# Nanobody variants against a Hyphomicrobiales DNA-(apurinic or apyrimidinic site) lyase

Target, DNA-(apurinic or apyrimidinic site) lyase, possibly a single domain: MDLVKTSLRDQYPSLIKIGPEPTDSAFNATYLTHQFYKRNSNLKNALLNQKIVAGLGNIYVCEALWRARISPVRTAKSLVQDNKTPNEKISRLIQEIQKVLTDAINAGGSSLRDYVHTDGSIGSFQNSFAVYGKTGKSCPSNCGQMIRRIVQSGRSTFYCTYCQE

Starting nanobody (VHH), numbered sequentially rather than by an antibody scheme: QVQLQESGGGLVQAGGSLRLSCVASGRSVLDLVMVWFRQAPGKERKFVAAIALFVTEYAESVKGRFTISRDNAKNTVHLQMNSLKPEDTAVYYCHSYDQETKQDYWGKGTQVTVSS

Co-folded model of the target and the binder:
């Protein structure tokens, strides 16, 4: 038994507290409900907060919120109930975050290899996006509305005002 | 408006290790394709390693010796270079592509010299 190694790990957890990665089993509905309870920030910024969930950037937060049909401008606390029990919106959000990342990981190896070998395959990589960078284009759900761009805390947010509530 | 600053280059003996860093500003590294290139004197710039999201790619010549990683809290990408060879001598450049603005950004480079 290596008591020195175990003791050092126990004494010095990460000096920078970060949340679980989206693929970690600790990133679940109970956890996220707790994090969003009484949290007044807009939902997009809450999902970009690395202390809540680590490894989500602006692109995939926008894409996941569109897939989940949840508005980026609503408050994080508006997604949770006063009794702190997980609900369908939280479960759907987690599922869509995980699905968009799984899709990106599965396609990203091919897209990244194409980018580094051809120096111009960025269009193919971008073509899988539903909303990101698509200001003024038709929403992919065929709802008849166009993708909007706003700025939240200095970052572009792309979403469909009709499909996402 | 992405700005990239490399550091960590230097002189090292063959078989040694160096860790390069590229600090990005103006945009999160989570939203960038981050790439290391290198250029030996008199030669064309060549791909070394790339990271986007959770996907990494490596040039065959460095596979197993170099590791690219991301420190999201410091908005930094690292290149850990082990088992260095004289053939690894080059200026190492950090490069990114911003998918929102569709613009390329380059650092000024950091010199790596591996002596026999």
């Amino acid at each position: 038994m290596d008591l020195v190694k175990t003791s050092l790990r126990d004494q010095y957890p990460s000096l920078i507290k970060i949340g679980p990665e989206p693929t970690d089993s600790a990133f679940n509905a109970t956890y996220l409900t707790h994090q969003f309870y009484k949290r007044n920030s807009n939902l997009k910024n809450a999902l970009l907060n690395q202390k809540i969930v680590a490894g989500l950037g602006n692109i995939y937060v926008c894409e996941a919120l569109w897939r989940a049909r949840i508005s980026p401008v609503r408050t994080a606390k508006s997604l949770v109930q006063d009794n702190k029990t997980p609900n369908e919106k939280i479960s759907r959000l987690i599922q869509e975050i995980q699905k968009v990342l799984t899709d990106a990981i599965n396609a990203g190896g091919s897209s990244l290899r194409d980018y580094v070998h051809t120096d111009g395959s960025i269009g193919s990589f971008q073509n899988s996006f539903a909303v990101y960078g698509k200001t003024g284009k038709s929403c992919p759900s065929n709802c008849g509305q166009m993708i909007r761009r706003i700025v939240q805390s200095g970052r572009s947010t792309f979403y469909c005002t009709y499909c996402q509530e | 408006q992405v700005q990239l600053q490399e550091s960590g280059g230097g002189l090292v003996q063959a078989g040694g290790s160096l860790r390069l860093s590229c600090v990005a500003s103006g945009r999160s590294v989570l939203d960038l394709v981050m790439v290391w290139f290198r250029q030996a004197p008199g030669k064309e710039r060549k791909f070394v390693a790339a990271i986007a999201l959770f996907v990494t790619e490596y040039a065959e010549s460095v596979k197993g010796r170099f590791t690219i990683s991301r420190d999201n809290a410091k908005n930094t990408v690292h290149l850990q270079m082990n088992s260095l060879k004289p053939e690894d001598t080059a200026v190492y450049y950090c490069h990114s592509y911003d998918q929102e603005t569709k613009q390329d950004y380059w650092g000024k480079g950091t010199q790596v010299t591996v002596s026999s």

All structures and binding effects here are model predictions, and experiments might show something different.

## Polar and charged contacts of the CDR loops

The first variant is D31K+E57Y. Binder Asp31, in CDR1, lies against target Gly57, Asn58 and Ile59, hydrogen-bonds to the backbone of the latter two and forms a salt bridge with target Arg155. Binder Glu57, in CDR2, contacts target Leu112 and pairs with Arg113. The variant likely binds far more loosely than the parent sequence, here the starting design. No reliable pose emerges. Both salt bridges lose their acid, and lysine would bring a like charge toward Arg155, but the two effects cannot be separated.

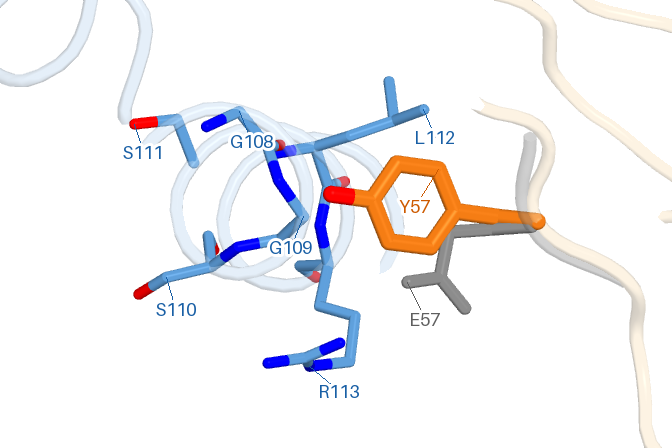
Binder E57Y overlaid on the parent pose near target Gly109, Leu112 and Arg113, with the old side chain gray, the new one orange and target residues blue. Throughout, dashed lines are the polar contacts of just the one model drawn; only those that persist from model to model count as bonds in the text.

D31T alone replaces the carboxylate that engages the target's Asn58–Ile59 backbone and Arg155. With this edit, binding is predicted to weaken greatly, and the complex cannot be placed with confidence. A threonine hydroxyl probably cannot substitute for a charged group that accepts backbone hydrogen bonds and pairs with arginine at once.

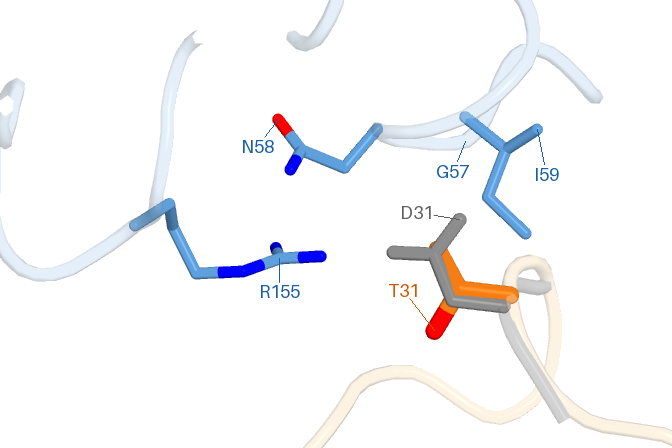
Binder D31T overlaid on the parent pose beside target Gly57, Asn58, Ile59 and Arg155.

E100P alters CDR3, where binder Glu100 hydrogen-bonds to target Tyr132 and Ser156, rests against Tyr132 and Phe158, and forms a salt bridge with Arg149. Predicted affinity goes down, and the pose is uncertain. Proline offers none of these polar interactions and may also constrain the loop.

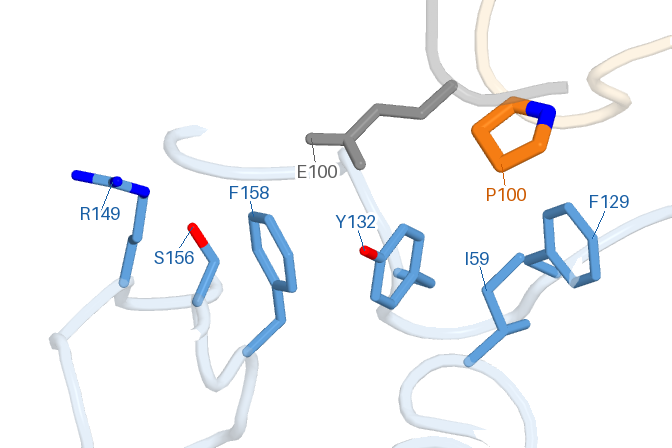
Binder E100P with target Tyr132, Arg149, Ser156 and Phe158.

D31N+I51R swaps the acid facing target Arg155 for its amide and changes binder Ile51, a CDR2 residue that only grazes target Leu112. Against the parent sequence, modelled binding is much weaker, with no dependable pose. Asparagine keeps the shape of aspartate, which suggests that charge matters, although Arg51 could be disruptive in its own right.

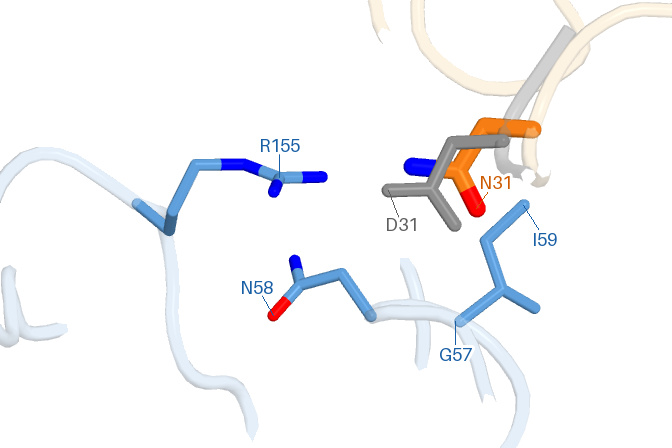
Binder D31N beside target Gly57, Asn58, Ile59 and Arg155.

D31Y+L53R combines another replacement of the same acid with an edit to binder Leu53, which sits in CDR2 against target Tyr60 and Leu101. This binder is likely far looser than the parent sequence. Its placement is unresolved. Loss of the carboxylate could suffice, and a charge on that hydrophobic patch may add to the cost.

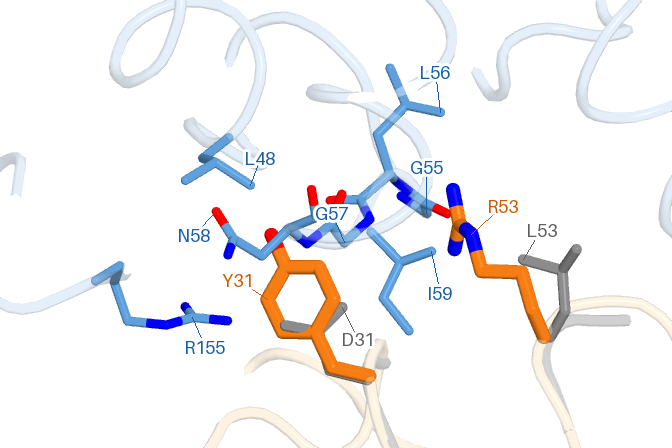
Binder D31Y+L53R overlaid on the parent pose near target Gly55, Gly57, Asn58, Ile59 and Arg155.

D31S+D104A removes two binder acids, the one paired with target Arg155 and a CDR3 residue in marginal contact with target Tyr115. If both edits are introduced, binding is expected to weaken. The model gives no trustworthy pose. The penalty is smaller than for the other position 31 variants, perhaps because serine fits easily or because Ala104 compensates.

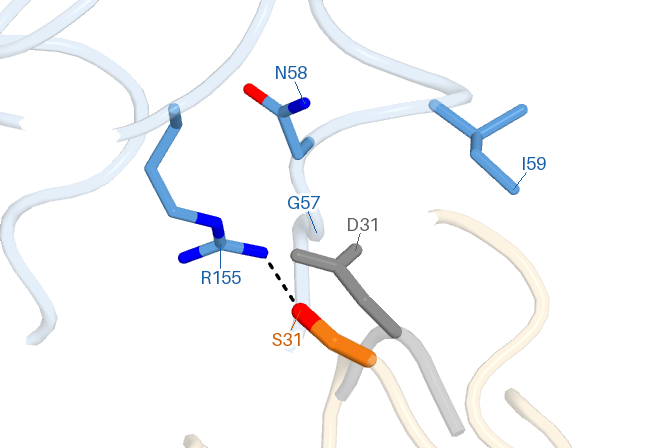
Binder D31S with target Gly57, Asn58, Ile59 and Arg155.

## The CDR2 face and the CDR3 polar contacts

V29I+F54R changes binder Val29, a CDR1 residue with no persistent target contact, and binder Phe54, which lies on target Ile105 from CDR2. Predicted affinity goes up, and this variant becomes the parent sequence. Arg54 keeps the Ile105 contact and adds a salt bridge to target Glu21, while Ile29 still makes no steady contact. Binder Val35, Phe37 and Ala52 also gain contacts with target Val116, Ile122 and Phe125, respectively. Arginine plausibly helps by joining a nonpolar stem to a polar tip, though an indirect contribution from Ile29 remains possible.

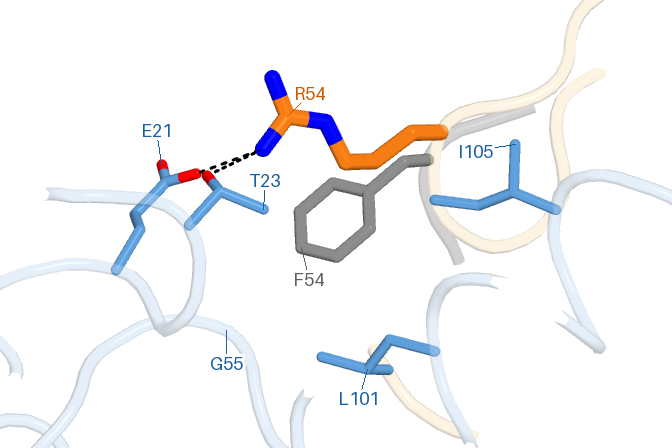
Binder F54R with target Glu21, Leu101 and Ile105.

A52P edits the CDR2 alanine that now touches target Leu112 and Phe125. Relative to the parent sequence, computed binding is much weaker. Pro52 retains only Leu112, and binder Val35, Arg54 and Val55 lose their respective contacts with target Val116, Ile105 and Leu112. With these neighbours, the rigid ring seems to pull CDR2 out of register.

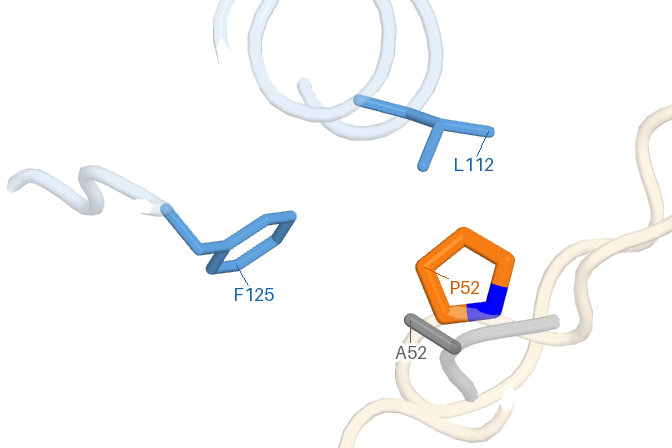
Binder A52P with target Leu112 and Phe125.

E100N shortens and neutralizes binder Glu100, which in this parent hydrogen-bonds to target Tyr132 and Ser156 and leans on the Tyr132 ring. The variant likely binds far less tightly than the parent sequence, and no convincing pose is found. Asparagine can form hydrogen bonds, so polarity alone appears insufficient; the site probably needs the reach or charge of glutamate.

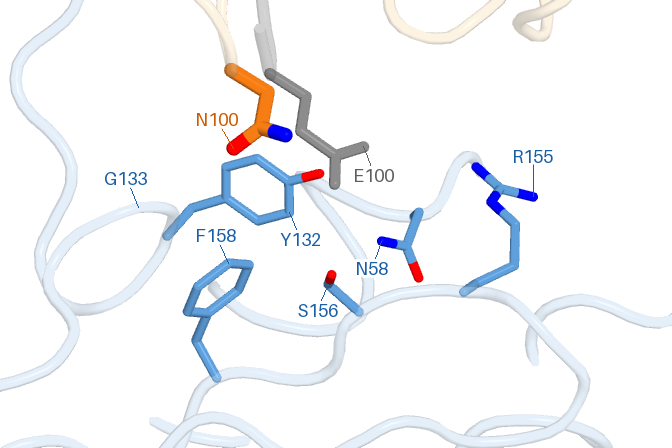
Binder E100N with target Tyr132, Arg155, Ser156 and Phe158.

V55E puts an acid in place of binder Val55, which meets target Ile105, Gly108 and Leu112. On introducing it, binding is predicted to weaken sharply. Glu55 still touches Ile105 and Gly108 but leaves Leu112, and binder Leu53 loses target Leu101. The likely cost is holding a carboxylate against a nonpolar helical surface with no charge partner.

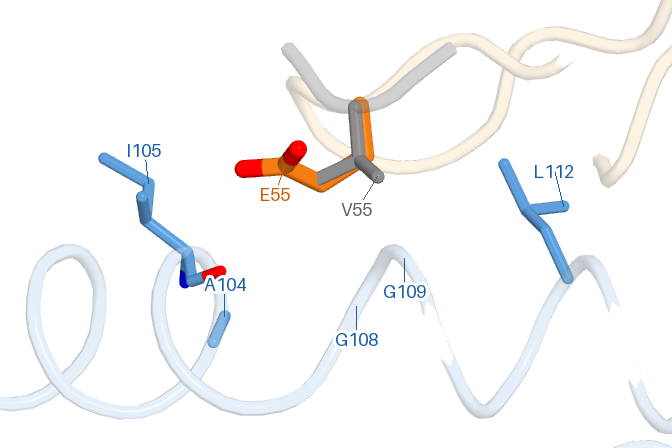
Binder V55E with target Ile105, Gly108 and Leu112.

E57D+H95Y shortens binder Glu57, which contacts target Leu112 and pairs with Arg113, and enlarges binder His95, a CDR3 residue that both touches and hydrogen-bonds to target Tyr115. Predicted affinity falls steeply, leaving no reliable pose. Aspartate may not reach far enough, or tyrosine may crowd Tyr115; either could account for the result.

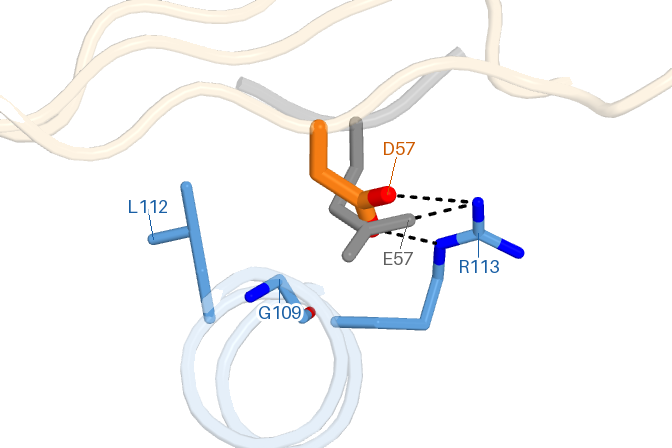
Binder E57D with target Gly109, Leu112 and Arg113.

E57F changes only that glutamate, placing an aromatic ring by target Leu112 and Arg113. Compared with the parent sequence, expected binding is far weaker and the pose is undetermined. A hydrophobic group evidently does not make up for the carboxylate, suggesting that this position needs a polar end.

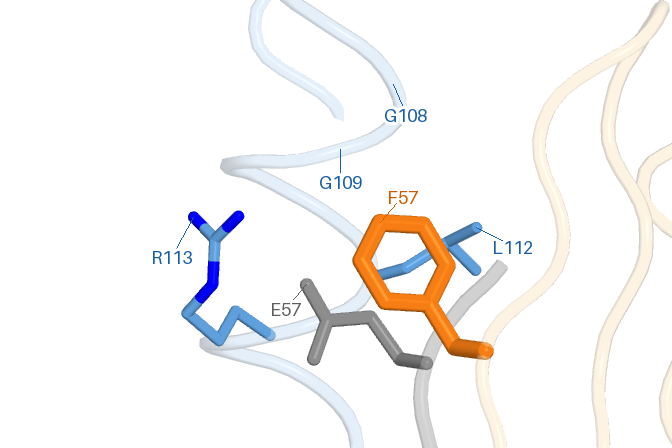
Binder E57F with target Gly108, Gly109, Leu112 and Arg113.

## CDR1 and its neighbours

R27L replaces binder Arg27, whose positive charge sits close to that of target Arg155. The binder is likely tighter than the parent sequence, and the edit is carried forward. Leu27 merely brushes Arg155, so the gain probably comes from relieving repulsion near the partner of binder Asp31 rather than from new packing.

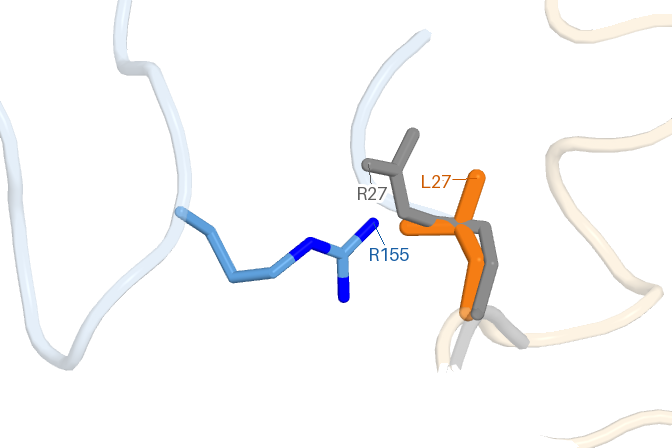
Binder R27L beside target Arg155.

L27V+L30N+A52V+E100M spans all three CDRs. Binder Leu27 grazes target Arg155, Leu30 covers target Gly55 and Gly57, Ala52 touches target Leu112, and Glu100 engages target Tyr132, Ser156 and Phe158. With these edits, binding is predicted to weaken greatly, and no secure pose results. Losing the Glu100 hydrogen bonds would fit the earlier single edits there, but any of the other changes may contribute.

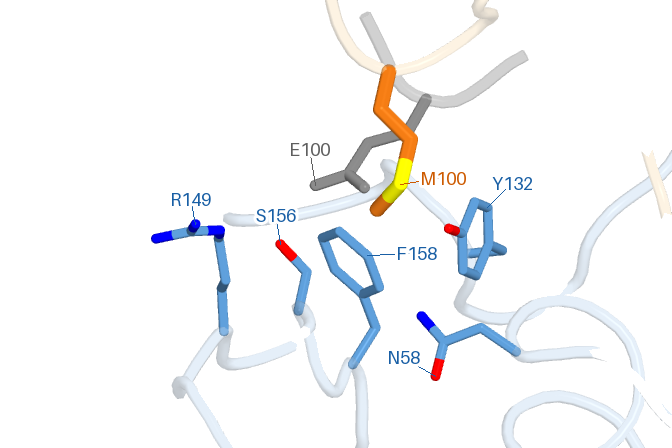
Binder E100M overlaid on the parent pose near target Tyr132, Arg149, Ser156 and Phe158.

L27F+V33R enlarges binder Leu27, at the fringe of target Arg155, and binder Val33, which lies against target Tyr115 and Phe125. Predicted affinity drops markedly. The binder shifts: Phe27 has no lasting contact, and Arg33 touches target Leu112 and Tyr115 but not Phe125. Binder Asp31 gains backbone hydrogen bonds to target Gly57 and Tyr60, yet loses its Asn58 packing and Arg155 salt bridge. A long, charged residue in the aromatic patch is the more plausible cause, though it is not tested alone.

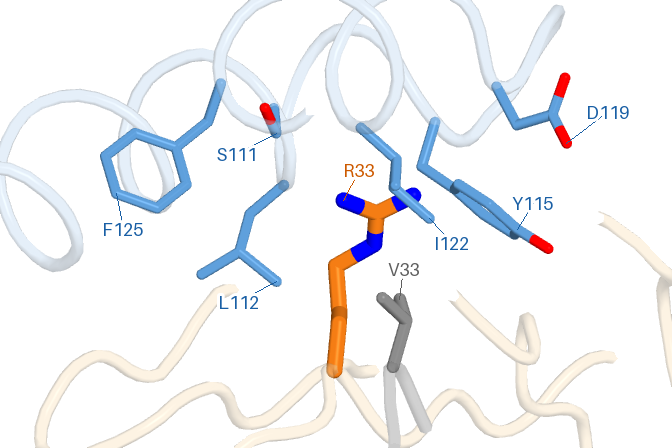
Binder V33R with target Leu112, Tyr115, Ile122 and Phe125.

## The surface around target Tyr115 and Phe125

A52P+V55G+H95L+D104H edits CDR2 and CDR3 together. Binder Ala52 touches target Leu112, and Val55 meets target Ile105, Gly108 and Leu112. Binder His95 contacts and hydrogen-bonds to target Tyr115, while Asp104 only skims target Tyr115 and Ile122. Against the parent sequence, modelled binding is stronger, and all four edits are retained.

Pro52 now rests on target Gly108 and Phe125, and Gly55 keeps only a faint contact with Ile105. Leu95 lies against Tyr115, while His104 hydrogen-bonds to that residue and packs against it and Ile122. Binder Phe37, Phe47 and Leu53 gain target Val116, Leu112 and Ile59, respectively, although Leu53 leaves Leu101 and Ile105, and binder Val35 leaves Val116. Since A52P alone was strongly unfavorable, flexible Gly55 may let the loop accommodate proline. Alternatively, the improved Tyr115 contacts may outweigh its cost.

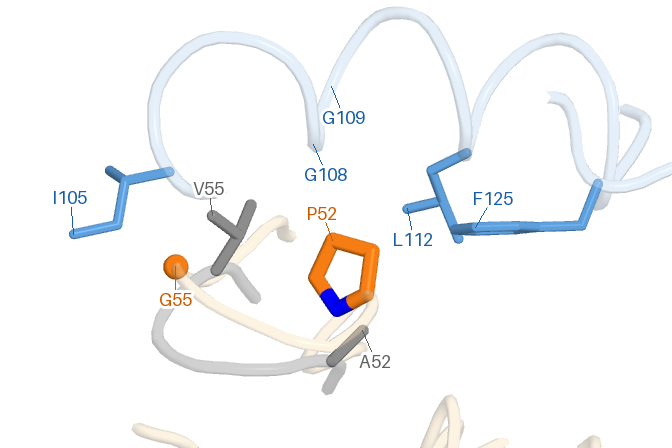
Binder V55G+A52P with target Ile105, Gly108, Leu112 and Phe125.

L30Q+V33I+P52Y+Y97W changes binder Leu30, which covers target Gly55, Leu56 and Gly57, and three binder residues around target Phe125: Val33, Pro52 (also on Gly108) and Tyr97 (also on Tyr115). This binder is likely far looser than the parent sequence and has no well-defined pose. Three larger side chains may overfill the space around Phe125, while glutamine makes a nonpolar contact polar.

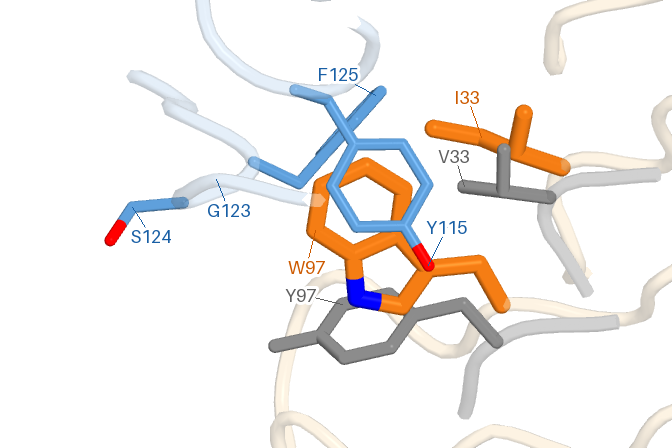
Binder Y97W+V33I overlaid on the parent pose near target Tyr115, Gly123, Ser124 and Phe125.

## The complete interface

The best design overall carries R27L+V29I+A52P+F54R+V55G+H95L+D104H. It is predicted to bind far better than the start, with a confidently modelled interface.

Its sequence: QVQLQESGGGLVQAGGSLRLSCVASGLSILDLVMVWFRQAPGKERKFVAAIPLRGTEYAESVKGRFTISRDNAKNTVHLQMNSLKPEDTAVYYCLSYDQETKQHYWGKGTQVTVSS

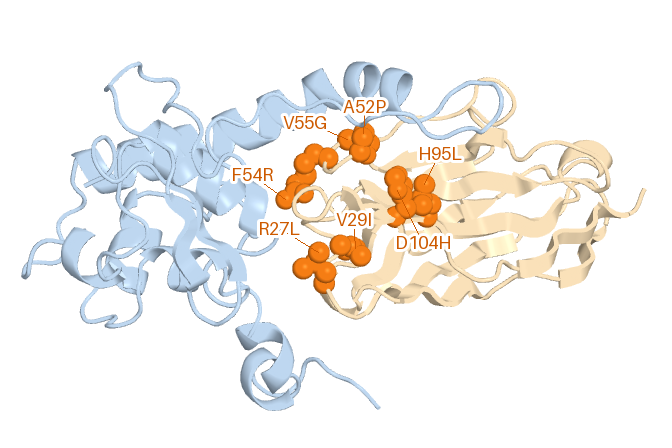
The whole final complex, with the target pale blue, the binder pale orange and side chains that differ from the start as orange spheres.

## What this target wants from a binder

The predictions favor keeping three binder acids. Asp31 engages the target's Asn58–Ile59 backbone and Arg155, and Glu100 engages target Tyr132, Ser156 and Arg149. Glu57 lies along target Gly108, Gly109 and Leu112, where in the final model it hydrogen-bonds to the Gly109 backbone instead of pairing with Arg113. Every variant replacing one of these acids is predicted to bind more weakly.

Around them, the models favor closely fitted nonpolar and aromatic side chains. Binder Leu30 covers the target's Gly55–Gly57 loop, and Leu53 meets target Ile59 and Tyr60. Binder Val33, Pro52, Leu53, Tyr97 and Gln99 surround target Phe125, while Leu95, Tyr97 and His104 meet target Tyr115. Binder Ala50 and the framework residues Phe37 and Phe47 together cover target Leu112, Val116 and Ile122.

Position 54 suits a long side chain with a polar tip. In the final model, binder Arg54 runs along target Tyr60, Leu101, Ala104 and Ile105 and hydrogen-bonds to the target Gly55 backbone, with the earlier Glu21 salt bridge no longer seen.

The predictions argue against positive charge near target Arg155, favoring neutral leucine at binder position 27, and against an acid at binder position 55. Less directly, they discourage arginine at binder position 33 and added bulk around target Phe125. Proline at binder position 52 is favored only together with Gly55, Leu95 and His104, so those edits are best treated as a set.